# A minibinder against the strand and helix of a DUF3168 protein

The binder covers a largely hydrophobic surface on a DUF3168 domain-containing protein from the Terrabacteria group, where an exposed strand edge runs beside a helix and the loop that follows it.

Target sequence: VYPYIVVGETNVTNKETTTSMFEDVGVTLHVYSQARNRDEVAQIIQFLGHVLNTEFEIEHYSFIKSRIDTQEVITDSDQYTKHGIIRLIFKYRHNTLQRSVTNGAE

Starting binder, 71 residues: SRERFTTTFVRNGRRYRIDIVAEVDDGRVRIRARLRNLDSGEERHVIADGSAENYFIYVKIAHAAAEALAQ

Folding the sequences together gives this model.
Amino acid sequence: VYPYIVVGETNVTNKETTTSMFEDVGVTLHVYSQARNRDEVAQIIQFLGHVLNTEFEIEHYSFIKSRIDTQEVITDSDQYTKHGIIRLIFKYRHNTLQRSVTNGAE
Amino acid sequence: SRERFTTTFVRNGRRYRIDIVAEVDDGRVRIRARLRNLDSGEERHVIADGSAENYFIYVKIAHAAAEALAQ
């Protein structure tokens, strides 16, 4: 059933400071279309970049920023399927209220 | 376990509905989102599969991707 989107592999990269944990979440999305040309895939990729390149509230995390890492459109080997690929990076700070080490306040 | 989410909205004068089914089994989450244009009956789909550690991220991304299919 065309068009459709597959959310591909998610990569999580953690950075930890003394008091904070940051995560970069990389998400790859795949768009498939069998329209006559690449316009449908390109339009969907554009909308994905617009909608996803914005603040997402995720429980237990503070949003920092998002960015588009790469975009690509190809035609499948069957010469009919158009395949769009967009990768986004979301940066978050984990809302760990307090480290357990500091939980000993008197 | 299995959760379902439904959202309706209006965009460009058109009514849309997103139905999301998220299933968690053996440390994996599988998500299917369906965007339906309620005026035309056209449907578009988003599929996500990954680690259940990222459950909320996948649900939010699948929902946003379904919204992007609404034009």

The binder's fourth strand pairs with the backbone of target Ile5 and Val7, while its helix lies across those side chains and reaches target Phe47, Leu48, Leu52 and Phe56. All structures here are predictions, and every effect on binding is computed from them rather than measured. Each design builds on the current lead, initially the starting binder.

## The binder helix and the loop before it

The first design combines Lys60His and Ala68Arg. Binder Lys60 hydrogen-bonds to the backbone of target Glu57, and Ala68 sits against target Phe47, Leu48 and Val51. By the model, this design is far less likely to bind. No reliable docked arrangement emerges. A long, charged arginine probably suits that greasy patch poorly, though either mutation could contribute.

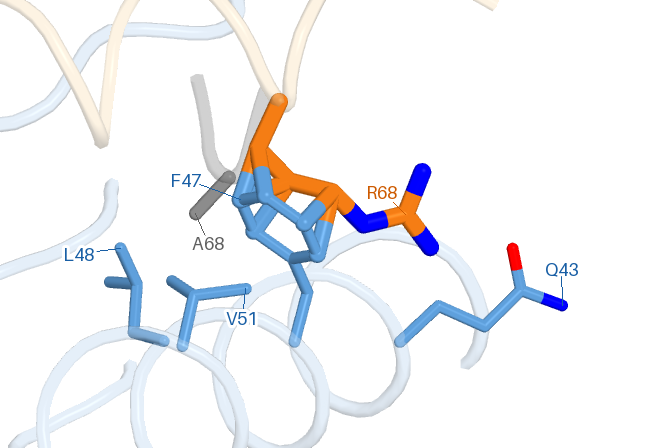
Ala68Arg, with the old side chain gray, the new one orange, and target Gln43, Phe47, Leu48 and Val51 blue. Here and below, any dashes link polar atoms that lie close in one sampled model; the discussion ignores those that don't recur across predictions.

Next, Ala68Leu alters the same alanine, while Leu69Gly replaces a leucine touching target Ile5 and Ile44. The pair is predicted to destabilize the complex severely, and the binder's placement becomes uncertain. Crowding at 68, lost packing at 69 and glycine's tendency to loosen helices are all plausible causes.

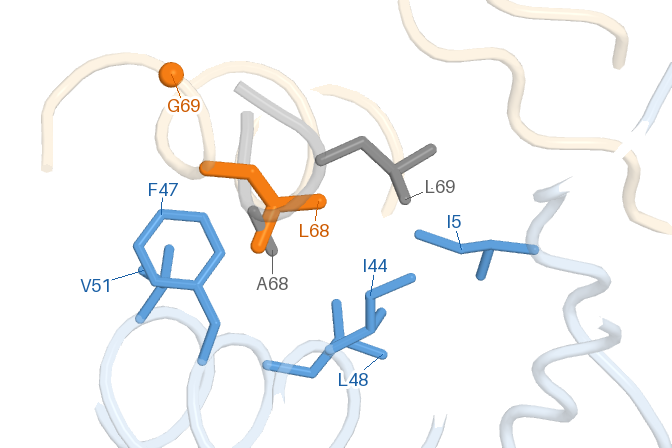
Ala68Leu and Leu69Gly beside target Ile5, Ile44, Phe47 and Leu48.

Asn54His changes a binder loop residue that only grazes target Thr10 and Val12. This design is predicted to bind more tightly and becomes the current lead. The histidine hydrogen-bonds to Thr10 and rests against Val12, suggesting that a polar ring suits this mixed polar and apolar spot.

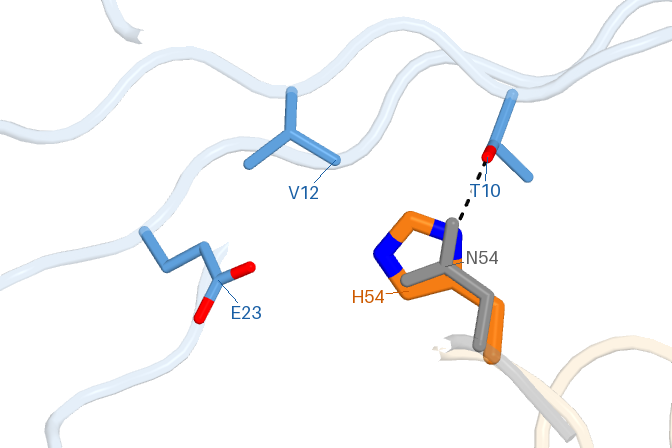
Asn54His near target Thr10, Val12 and Glu23.

Ile61Lys comes with Ala68Tyr. Binder Ile61 nestles among target Val7, Val27, Leu29, Phe56 and Phe90, and Ala68 meets target Phe47 and Leu48. Binding becomes much less likely in the model, which finds no dependable complex. Burying a charge at 61 could be costly, as could forcing a ring into the alanine's space.

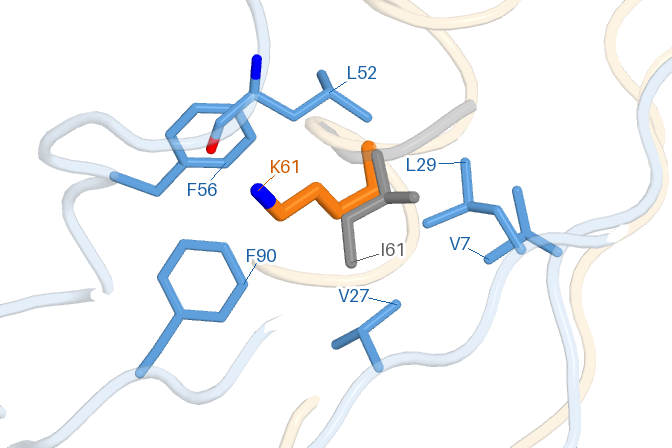
Ile61Lys among target Val7, Val27, Leu29, Phe56 and Phe90.

Phe56Arg, Ala68Phe and Leu69Phe follow. The binder's own Phe56 brushes target Glu59, Ala68 faces target Phe47 and Leu48, and Leu69 touches target Ile5. The prediction is for far weaker binding, without a trustworthy structure to inspect. Every enlargement of Ala68 has now accompanied such a result, which suggests a tight space, although none was made alone.

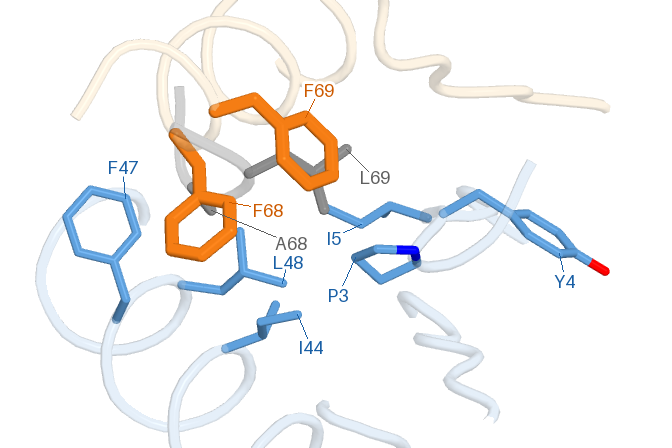
Ala68Phe and Leu69Phe near target Ile5, Ile44, Phe47 and Leu48.

## The strand pairing and the patch around target Phe56

His45Phe and Ile47Tyr alter the binder's pairing strand, where both old residues make backbone hydrogen bonds to target Ile5, and Ile47 also to target Val7. Together they are predicted to stabilize the complex, and both are kept. The pairing persists, and Tyr47 now lies against target Tyr4. That aromatic contact is a plausible explanation, but the two mutations are not separated.

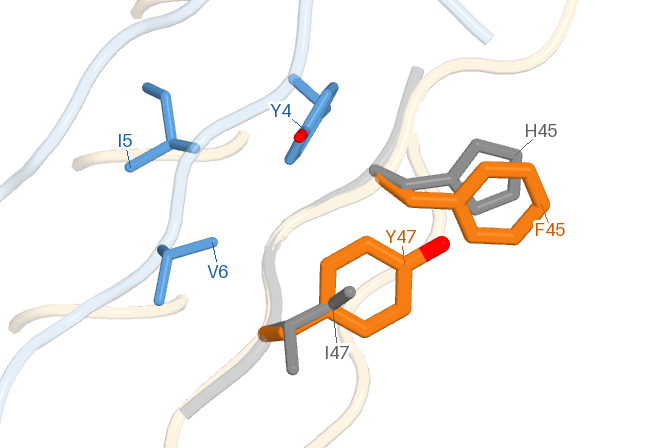
Ile47Tyr and His45Phe alongside target Tyr4, Ile5 and Val6.

The next design carries Asp49Arg, Ile57Leu and Lys60Arg. Binder Asp49 skims target Val7, Gly8 and Glu9, Ile57 touches target Val25 and Ile58, and Lys60 leans on target Phe56. The model finds binding more likely, so all three enter the current lead. Leu57 and Arg60 both meet target Phe56, binder Tyr58 gains contact with target Glu9, and Arg49 stays peripheral. Better cover for the phenylalanine may help, as may removing a negative charge near Glu9.

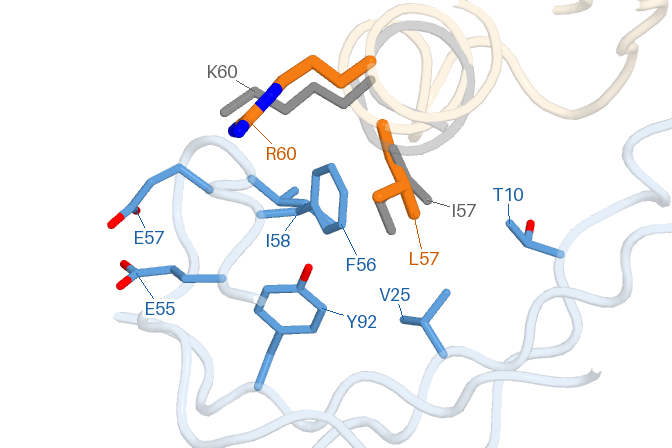
Ile57Leu and Lys60Arg around target Val25, Phe56 and Ile58.

Arg60Lys restores lysine beside target Phe56, while His63Asn changes a residue with no consistent target partner. Predicted binding is essentially unchanged, and the current lead stays. Lysine still contacts the ring, so either long side chain seems adequate, although binder Ala64 loses touch with target Leu52.

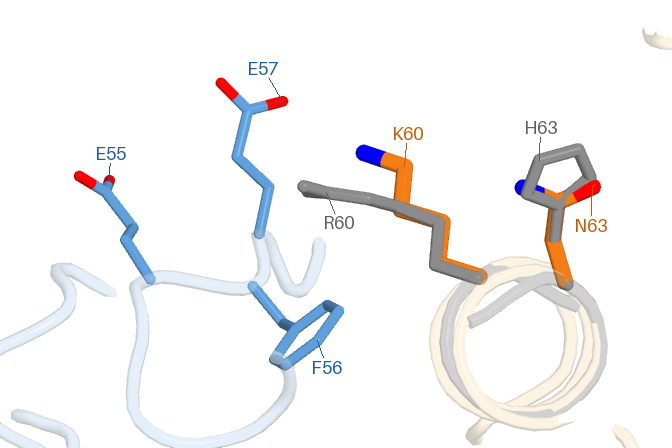
Arg60Lys and His63Asn with target Glu55, Phe56 and Glu57.

Phe56His replaces a binder residue now lacking steady target contact, and Ala64Leu enlarges one touching target Leu52. Tighter binding is predicted, and both are carried forward. Leu64 spans target Leu52 and Phe56, whereas His56 remains off the interface. The leucine probably fills spare hydrophobic space, though an indirect effect of the histidine is possible.

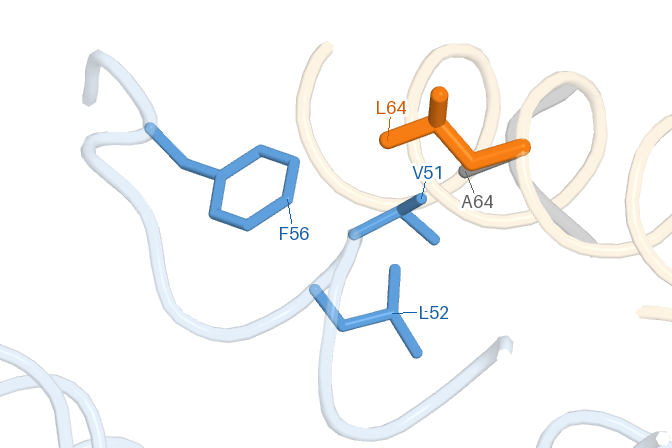
Ala64Leu beside target Val51, Leu52 and Phe56.

## Where the binder's strand and helix meet the target

Ala48Leu and Ile61Tyr enlarge binder residues that share target Val7, with Ile61 also reaching target Val27, Leu29, Leu52 and Phe56. The combination is predicted to destabilize the complex greatly. Leu48 keeps its contact, but Tyr61 misses Leu29 and Leu52, and binder His54 loses its hydrogen bond to target Thr10. The added bulk seems to shift the binder out of a close fit.

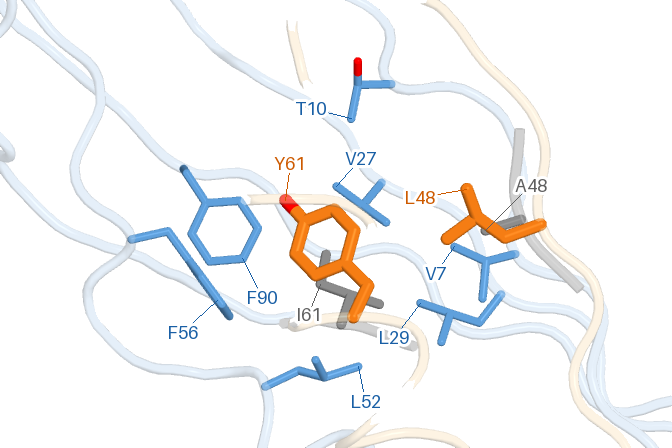
Ile61Tyr and Ala48Leu among target Val7, Val27, Leu29, Leu52 and Phe56.

Tyr47Trp swaps the ring lying on target Tyr4, and Ala65Gly removes a methyl group touching target Ile5. Binding is about as likely as before in the model, and neither is adopted. Trp47 keeps the backbone pairing but loses Tyr4, and Gly65 makes only glancing contact. A new contact between binder Leu64 and target Val51 may compensate.

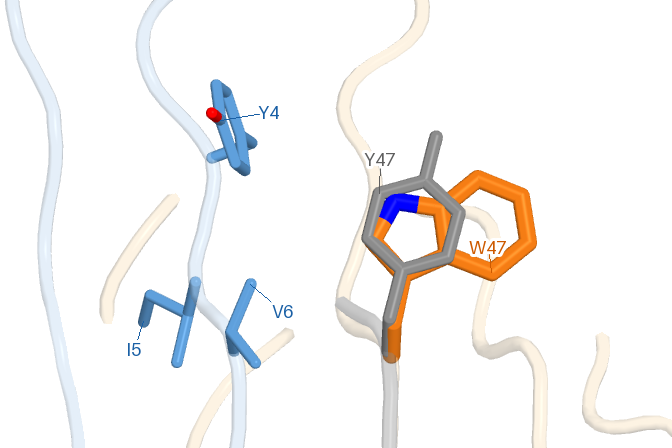
Tyr47Trp next to target Tyr4, Ile5 and Val6.

Phe45Val is paired with Gln71Val. Binder Phe45 bonds through its backbone to target Ile5, and Gln71 lightly brushes target Gln43, Ile44 and Phe47. The complex is predicted to be about equally stable, leaving the current lead in place. Val45 preserves the bond, which needs no particular side chain. Val71 settles against those helix residues without evident benefit.

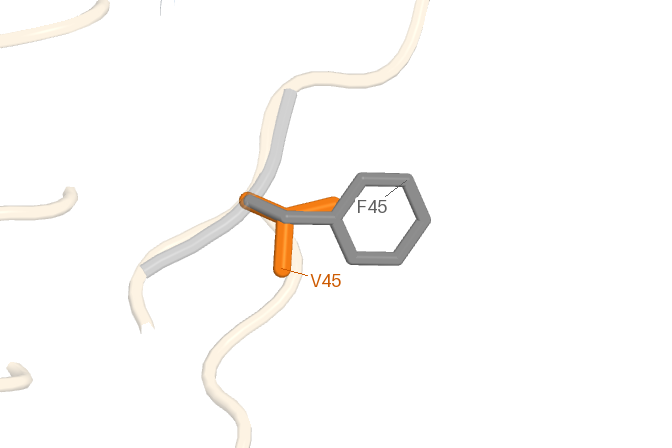
Phe45Val, with no target residue near enough to draw.

Tyr47Phe and Ala48Arg change the binder residues resting on target Tyr4 and Val7, respectively. This design is predicted to bind more weakly. Phe47 retains the tyrosine's contacts, while Arg48 hydrogen-bonds to target Thr10 and the Gly8 backbone. However, binder His54 trades target Thr10 for Glu23, and binder Arg28 loses its salt bridge to target Glu9. The arginine may displace more than it supplies.

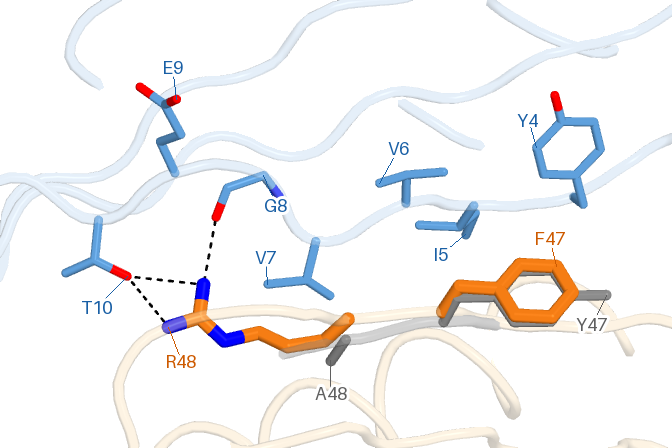
Tyr47Phe and Ala48Arg along target residues Tyr4 through Thr10.

## The rim of the interface

Leu57Ile, Tyr58Gln and Arg60Lys come together. Binder Leu57 and Arg60 touch target Phe56, while Tyr58 covers target Val7, Glu9 and Thr10 and hydrogen-bonds to the threonine. By the model, binding is less likely. Gln58 keeps only packing against Thr10, Ile57 moves to target Ile58, and Lys60 stays on Phe56. Since lysine was tolerated earlier, losing the tyrosine seems a likelier cause, perhaps together with the shift at 57.

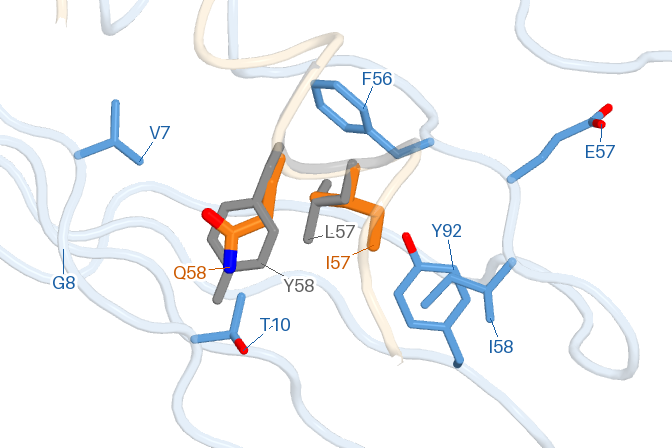
Tyr58Gln and Leu57Ile near target Val7, Thr10, Phe56 and Ile58.

Leu57Tyr alone replaces the leucine against target Phe56. It is predicted to destabilize the complex. The tyrosine reaches target Val25, Phe56, Ile58 and Phe90 and hydrogen-bonds to target Tyr92, yet binder Leu64 loses its hold on Phe56. Disturbing that neighbor may outweigh the broader contact.

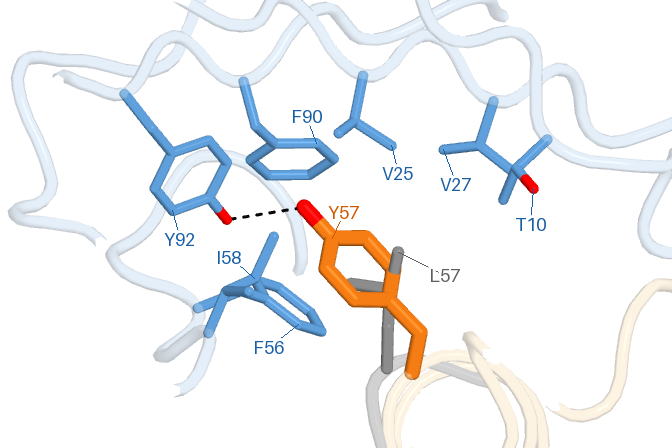
Leu57Tyr among target Val25, Phe56, Ile58, Phe90 and Tyr92.

Arg60Phe changes another partner of target Phe56, and Leu69Val shortens a side chain touching target Pro3 and Ile5. Much weaker binding is predicted. Phe60 meets target Thr54 and Phe56, and Val69 meets target Ile5 and Ile44, but binder Ile61 separates from target Leu29 and Phe56. Either mutation might reseat the helix at the expense of its central packing.

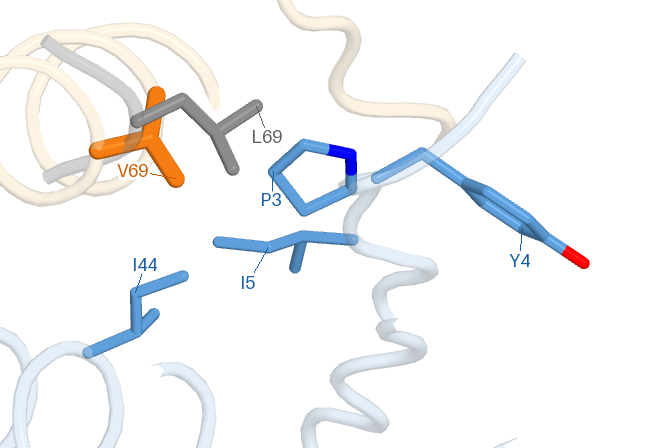
Leu69Val beside target Pro3, Tyr4, Ile5 and Ile44.

Phe45Met and Arg49His alter binder residues that respectively pair with the backbone of target Ile5 and skim target Val7, Gly8 and Glu9. Predicted binding holds steady, and the current lead is retained. The contacts are unchanged too, consistent with neither side chain doing much at the interface.

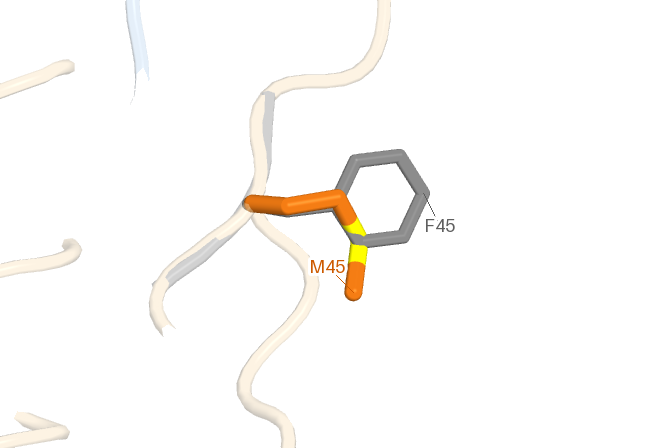
Phe45Met, with no target residue within drawing range.

## What this surface asks of a binder

The best design is the one completed by Phe56His and Ala64Leu, which also carries His45Phe, Ile47Tyr, Asp49Arg, Asn54His, Ile57Leu and Lys60Arg. By the model, it is far more likely to bind than the starting binder, and its interface is confidently predicted.

Final sequence: SRERFTTTFVRNGRRYRIDIVAEVDDGRVRIRARLRNLDSGEERFVYARGSAEHYHLYVRIAHLAAEALAQ

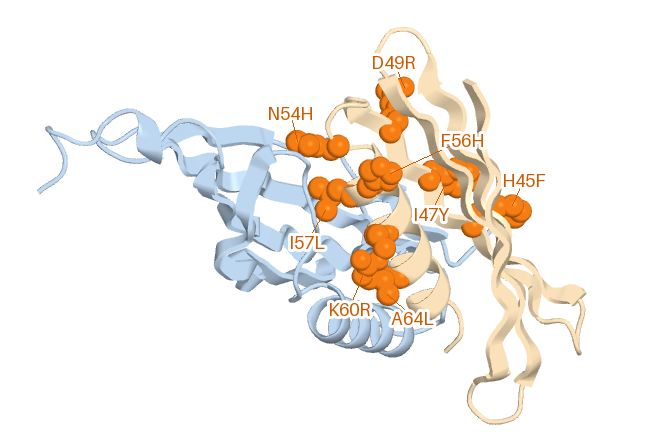
The final complex, with the target pale blue, the binder pale orange and side chains differing from the start as orange spheres.

The predictions favor a strand paired with target Ile5 and Val7 through binder positions 45 and 47. Position 45 accepts varied side chains, while an aromatic ring appears to suit 47. On the helix, they favor aliphatic residues: Ile61 at the center, Leu57 and Leu64 around target Phe56, and Leu69 on target Ile5, with arginine or lysine at 60. Binder His54 and Tyr58 supply hydrogen-bonding rings at target Thr10.

They also favor keeping binder Ala48 and Ala68 small, avoiding charge or a large ring at 61, and avoiding tyrosine at 57. Most of these preferences are inferred from combined mutations, and only those at 54 and 57 rest on single changes. Extra contacts at the rim seem a poor bargain when they disturb the central packing or the hydrogen bonds to target Thr10.